Biochemist: An isoleucine on a strand of the target, an FeS-binding protein from Planctomycetota, lies against a helix of our 94-residue minibinder.

The target, possibly one domain of the protein, is: MSPRKFFCTFPQERISEPIISHTLGEKFGVVPNIRAASIDDAVALVAVEIEGDPEQIEKAVAYLVEKGVKVEEMAADGENPSA

The starting binder is: SDFLKKYAPKGDPSSASIMDVLIAFNNAIKEYKREGLSEDELAEILREIADYYDVDMEEEHIKKFVKYIAEGKKFFLMIEPLDNGKYKIMAMAN

Computed backbone of the complex, before any changes:
Amino acid sequence: MSPRKFFCTFPQERISEPIISHTLGEKFGVVPNIRAASIDDAVALVAVEIEGDPEQIEKAVAYLVEKGVKVEEMAADGENPSA
Amino acid sequence: SDFLKKYAPKGDPSSASIMDVLIAFNNAIKEYKREGLSEDELAEILREIADYYDVDMEEEHIKKFVKYIAEGKKFFLMIEPLDNGKYKIMAMAN
């Protein structure tokens, strides 16, 4: 299956928590890969690709939203320009 | 005394994530702006952070990173996973 791509905007209090780097894999068995990050003001906007079972990816996204992360899924047309 | 305590939020590189590296870079940028460090001083700090976390960041990209910060230019760090959990980081402007 193709990885699903998301832009995640973290509230500042969540930046240091290991949500993407650890918790998503532990709780949902998905493989998140951080591909880009805005670094100018704060590490708040992160481009992430998530590989895994589609149902578990949906649960992982719901978990992110529950933690206050704004999640926007990118189009899955095979190629997307980086912002 | 400890150079990296000022920038590294956790300090233990064996348990650190790529987010910890990014936060350390951000802390270095905040100090650069606040204290009026030179571009060479910022570059040295960024290199020390990358070395501490075993991140592959080529000199060309360290220089670009510093230049974009000094110019106030919008940019992103692009992150490429390598073998065995290491990462390559490149600075890229729009």

How do they meet?

Structural biologist: All structures and effects on binding here are computed, not measured. The binder's second helix rests on target Ile15, Ser16, Ile34, Ala37 and Ile39. In its first strand, Leu77 and Ile79 form backbone hydrogen bonds with target Ala37 and Arg35, respectively.

Biochemist: What does Asn26→Ser + Asn27→Tyr + Lys74→Arg do to the binder?

Structural biologist: It is expected to help, and becomes the working design. In the helix, Asn26 touches target Ile39, while Ser26 also reaches Asp41 and Ala42. Binder Ile29 gains target Asp40 and Asp41. Positions 27 and 74 make no lasting contact, so serine is the likeliest contributor, though it isn't isolated.

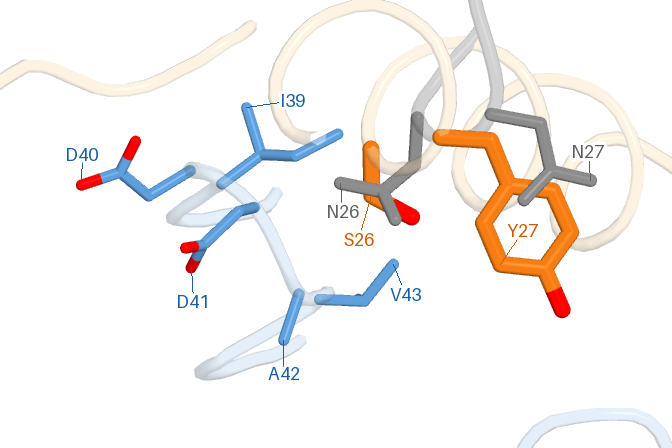
Asn26→Ser and Asn27→Tyr near target Ile39 to Val43, with old side chains gray, new ones orange and target residues blue. The close-ups each come from a single predicted structure, whose polar contacts are dashed; the description keeps to bonds found in a majority of the models.

Biochemist: And Phe76→Met, in the strand?

Structural biologist: Predicted affinity is about the same, so Phe76 stays. The ring touches target Ser38, and methionine adds Ala36 and Ala37 without evident benefit.

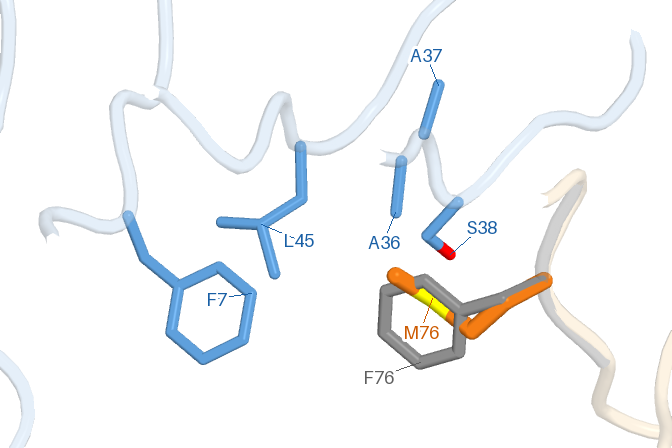
Phe76→Met beside target Ala36, Ala37 and Ser38.

Biochemist: What about Ser17→Thr + Phe25→Tyr + Ser26→Asn?

Structural biologist: The modelled interface deteriorates sharply. Loop residue Thr17 settles against target Ser21, and position 25 still only grazes Ile39. Asn26 gives up target Asp41 and Ala42 for Ile15 and a hydrogen bond to Asp40's backbone. Restoring asparagine may be costly, but the effects can't be separated.

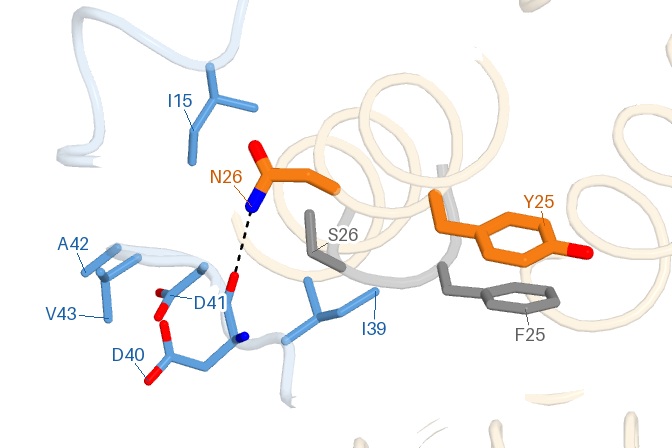
Ser26→Asn and Phe25→Tyr with target Ile15 and Ile39 to Val43.

Biochemist: How does Phe76→Trp fare?

Structural biologist: It is expected to make little difference, and isn't kept. Tryptophan reaches beyond target Ser38 to Phe7, Ala36, Ala37 and Leu45, so wider contact alone seems insufficient.

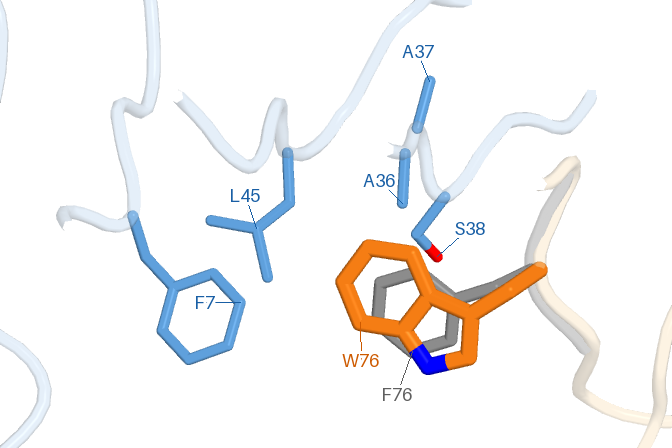
Phe76→Trp with target Phe7, Ala36 to Ser38, and Leu45.

Biochemist: And Ile79→Trp?

Structural biologist: Predicted affinity is far lower. Ile79 lies against target Arg35 and Ala36 while pairing backbones with Arg35. With tryptophan the binder cannot be placed reliably, perhaps because the bulky ring obstructs strand pairing.

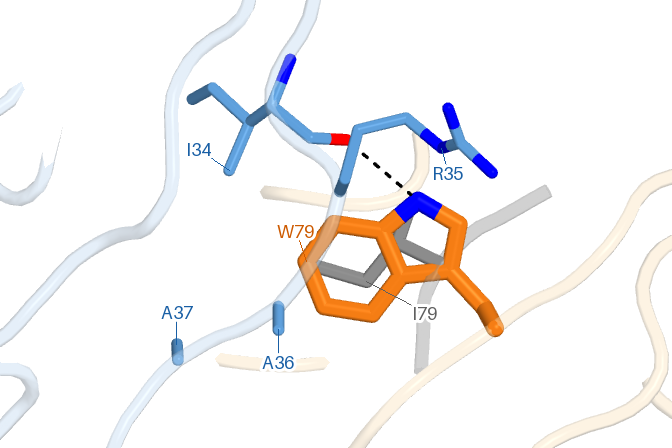
Ile79→Trp beside target Ile34 to Ala37.

Biochemist: What happens with Ile23→Ala, in the helix?

Structural biologist: The modelled interface improves, making this the working design. Alanine still touches target Ile15 and Ser16. Binder Met19 gains target Ile20, Phe25 gains Ile39, and Ser26 trades Ile39 and Ala42 for a backbone hydrogen bond with Gln12. The smaller side chain probably lets the helix settle differently.

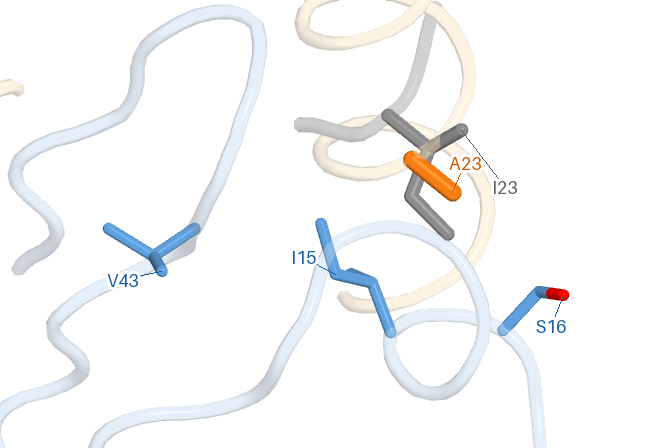
Ile23→Ala with target Ile15, Ser16 and Val43.

Biochemist: What about Leu77→Thr?

Structural biologist: It is expected to hurt badly. The backbone bond to target Ala37 survives, but position 77 and binder Phe65 both lose target Ile39. Threonine is presumably too short and polar to cover that hydrophobic side chain.

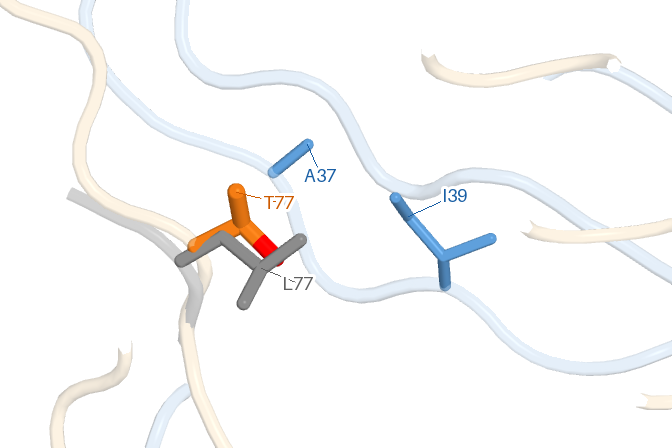
Leu77→Thr beside target Ala37 and Ile39.

Biochemist: And Ala23→Thr + Ser26→Asn?

Structural biologist: This pair is expected to reduce affinity greatly. Thr23 loses target Ser16 and only brushes Ile15. Asn26 touches target Ala42 but lacks serine's hydrogen bonds to Gln12 and Asp40, and binder Met19 loses several hydrophobic partners. The larger residues may unseat the helix.

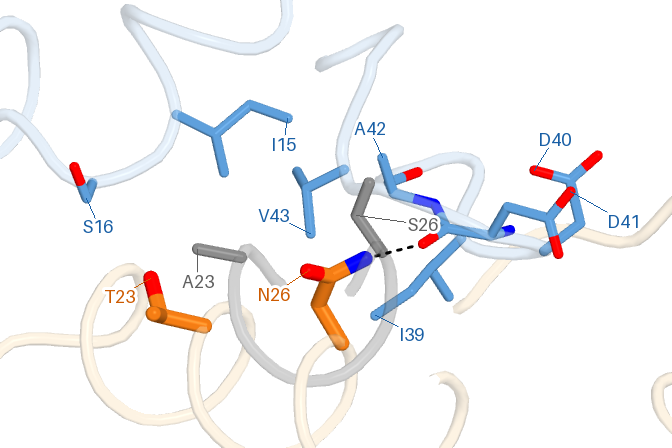
Ser26→Asn and Ala23→Thr with target Ile15, Ser16 and Ile39 to Val43.

Biochemist: What comes of Ser17→Met + Ala23→Leu + Lys33→Glu?

Structural biologist: Predicted affinity is lower, and the binder sits differently. Position 23 moves from target Ile15 and Ser16 to Ile39 and Ala44, while Met17 finds no stable partner. Glu33 loses lysine's salt bridge to target Asp41 and might repel it.

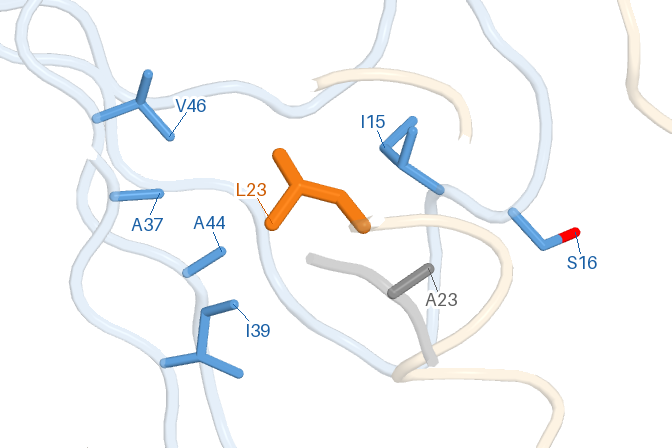
Ala23→Leu with target Ile15, Ser16, Ile39 and Ala44.

Biochemist: How about Lys33→Gly + Phe76→Tyr?

Structural biologist: That design is expected to hurt. Tyr76 touches target Ser38 as phenylalanine does, but Gly33 abandons the salt bridge to target Asp41. Glycine may also loosen the helix.

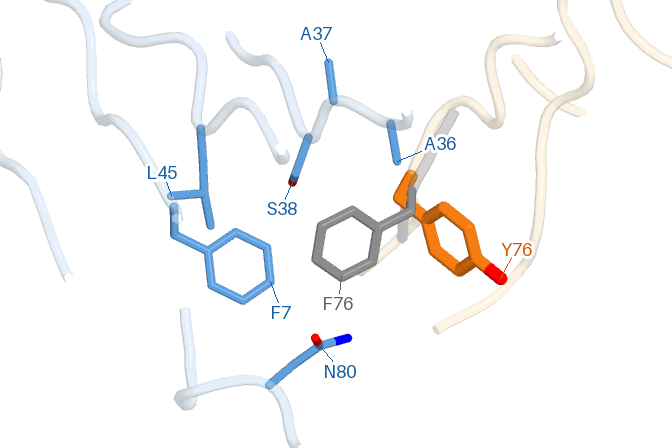
Phe76→Tyr near target Ala36 to Ser38.

Biochemist: And Ile29→Val + Phe76→Leu?

Structural biologist: The modelled interface deteriorates markedly. Leu76 keeps target Ser38. Val29 keeps target Asp40 and Asp41 but loses Ile39, as does binder Phe25. Although binder Leu22 gains Ile39, valine's shorter reach may matter more.

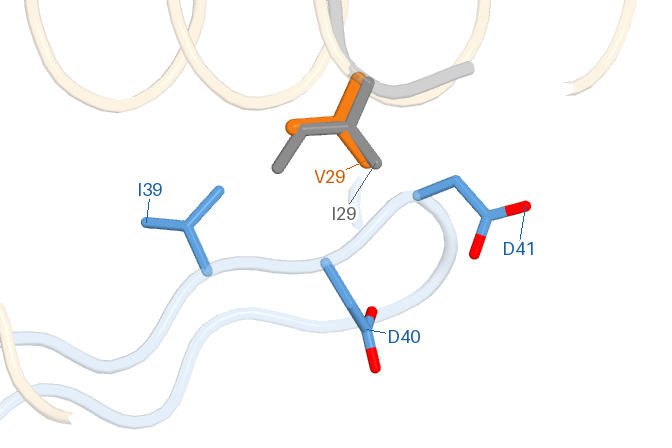
Ile29→Val beside target Ile39, Asp40 and Asp41.

Biochemist: What does Asp20→Glu + Leu77→Val do?

Structural biologist: Predicted affinity is much lower. In the helix, Glu20 loses a faint contact with target Ser16. Val77 stays paired with target Ala37 and leans on it, but no longer reaches Ile39. That echoes threonine, suggesting leucine's length matters.

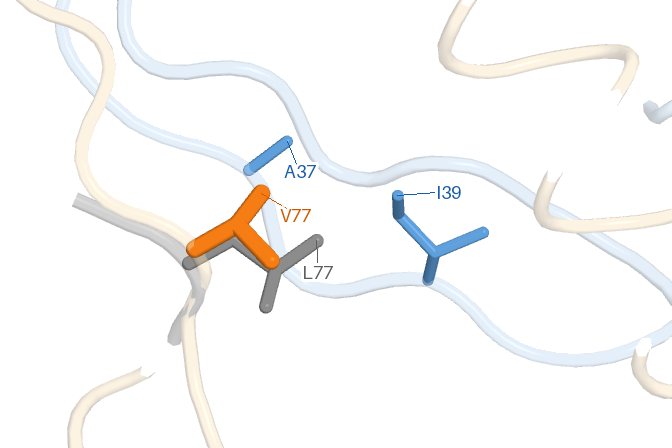
Leu77→Val beside target Ala37 and Ile39.

Biochemist: And Ser17→Asn + Met19→Trp + Ile79→Leu?

Structural biologist: Together they are expected to hurt severely. Asn17 only skims the target, and Leu79 preserves the strand pairing. Trp19, in the helix, keeps target Phe10, Ile34 and Val46 but exchanges Ile15 and Ile20 for Ser21. Flexible methionine may fit this hydrophobic patch better, though no substitution can be singled out.

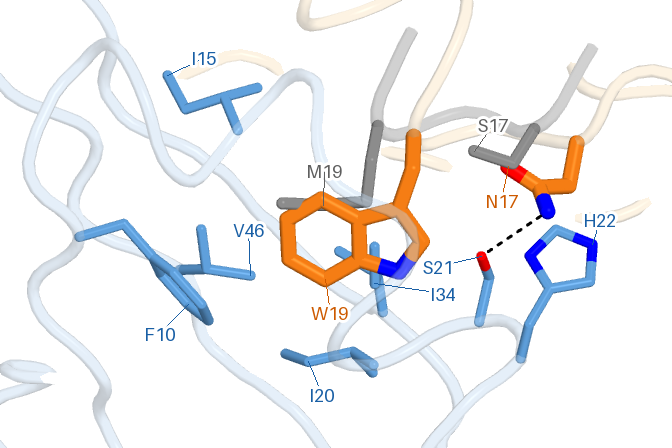
Met19→Trp and Ser17→Asn with target Phe10, Ile15, Ile20, Ser21, Ile34 and Val46.

Biochemist: What about Lys33→Gln?

Structural biologist: It is expected to reduce affinity substantially. Glutamine still touches target Asp41 but, being neutral, forms no salt bridge. This lone substitution suggests the positive charge matters.

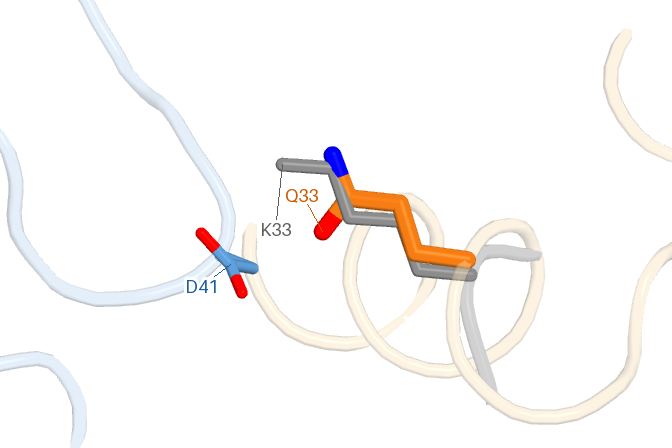
Lys33→Gln beside target Asp41.

Biochemist: How does Asp54→Gly + Met78→Asp fare?

Structural biologist: Predicted affinity is higher, and both enter the working design. Loop position 54 has no persistent target contact either way. In the strand, Met78 rests on target Ala36, whereas Asp78 hardly reaches Arg35, and binder Phe76 loosens from target Ser38. Attraction to the arginine is conceivable, but the contacts don't explain the gain.

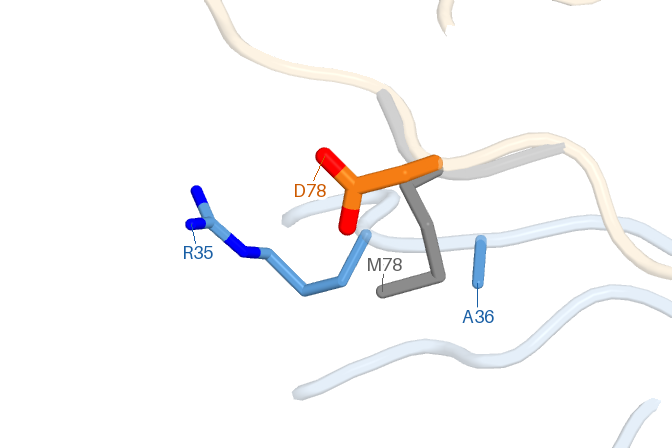
Met78→Asp beside target Arg35 and Ala36.

Biochemist: And Phe76→Met on this background?

Structural biologist: It is expected to enhance affinity, and is carried forward. Phe76 now only grazes target Ala36, Ala37 and Ser38, while methionine nestles against them. The same substitution is neutral earlier, so its value apparently depends on its surroundings, perhaps on nearby Asp78.

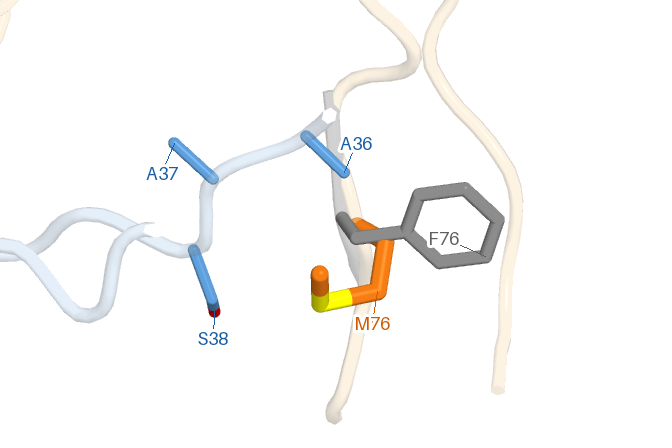
Phe76→Met with target Ala36, Ala37 and Ser38.

Biochemist: What about Phe75→Ser + Met76→Ile + Asp78→Tyr?

Structural biologist: The modelled interface deteriorates. Ser75 retains the backbone hydrogen bond with target Ser38, and Tyr78 gains Ala36. However, Ile76 scarcely meets the target strand, and binder Ile79 no longer rests against target Arg35. Those losses may outweigh the gains.

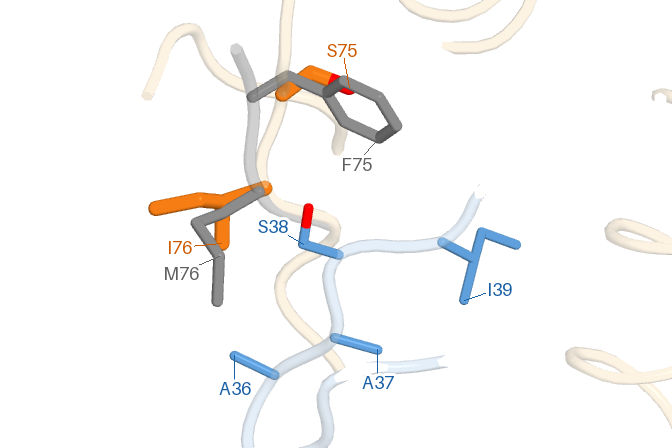
Met76→Ile and Phe75→Ser along target Ala36 to Ile39.

Biochemist: And Phe25→Asn + Ile29→Val?

Structural biologist: Predicted affinity is far lower. Both original helix residues lie against target Ile39, whereas Asn25 just brushes it and Val29 keeps only Asp40 and Asp41. Uncovering Ile39 is a plausible cause.

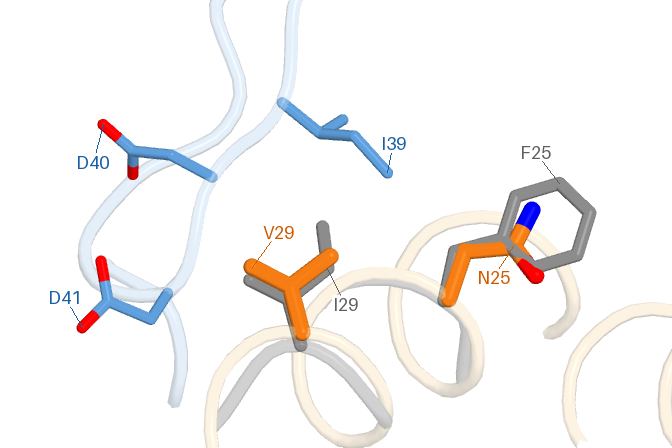
Ile29→Val and Phe25→Asn with target Ile39, Asp40 and Asp41.

Biochemist: Which design is best overall?

Structural biologist: The working design, carrying Ile23→Ala + Asn26→Ser + Asn27→Tyr + Asp54→Gly + Lys74→Arg + Phe76→Met + Met78→Asp. Its interface is confidently modelled, and its predicted affinity is far higher than the starting binder's.

Its sequence is: SDFLKKYAPKGDPSSASIMDVLAAFSYAIKEYKREGLSEDELAEILREIADYYGVDMEEEHIKKFVKYIAEGKRFMLDIEPLDNGKYKIMAMAN

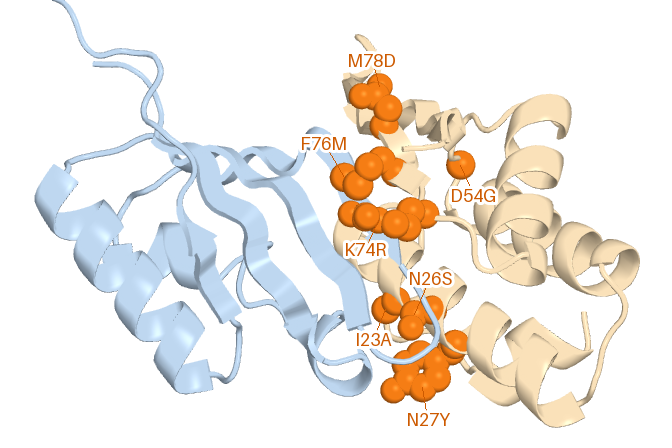
The whole final complex, with the target pale blue, the binder pale orange and side chains that differ from the start as orange spheres.

Biochemist: So what does this target want from a binder?

Structural biologist: The predictions favor a strand that pairs with target Ala37 and Arg35 through binder Leu77 and Ile79, and hydrophobic cover for target Ile39 from binder Leu22, Phe25, Ile29 and Leu77. Along the helix, they favor flexible Met19 against the patch around target Phe10 and Ile34, small Ala23 against Ile15 and Ser16, Ser26 hydrogen-bonding to Gln12 and Asp40, and positive Lys33 opposite Asp41. Methionine suits binder position 76 once Gly54 and Asp78 are present.

In the binder, they disfavor tryptophan at 79, shorter side chains at 77 and losing the charge at 33. Less certainly, since these come only in combinations, they disfavor tryptophan at 19, asparagine at 26 and smaller residues at 25 and 29.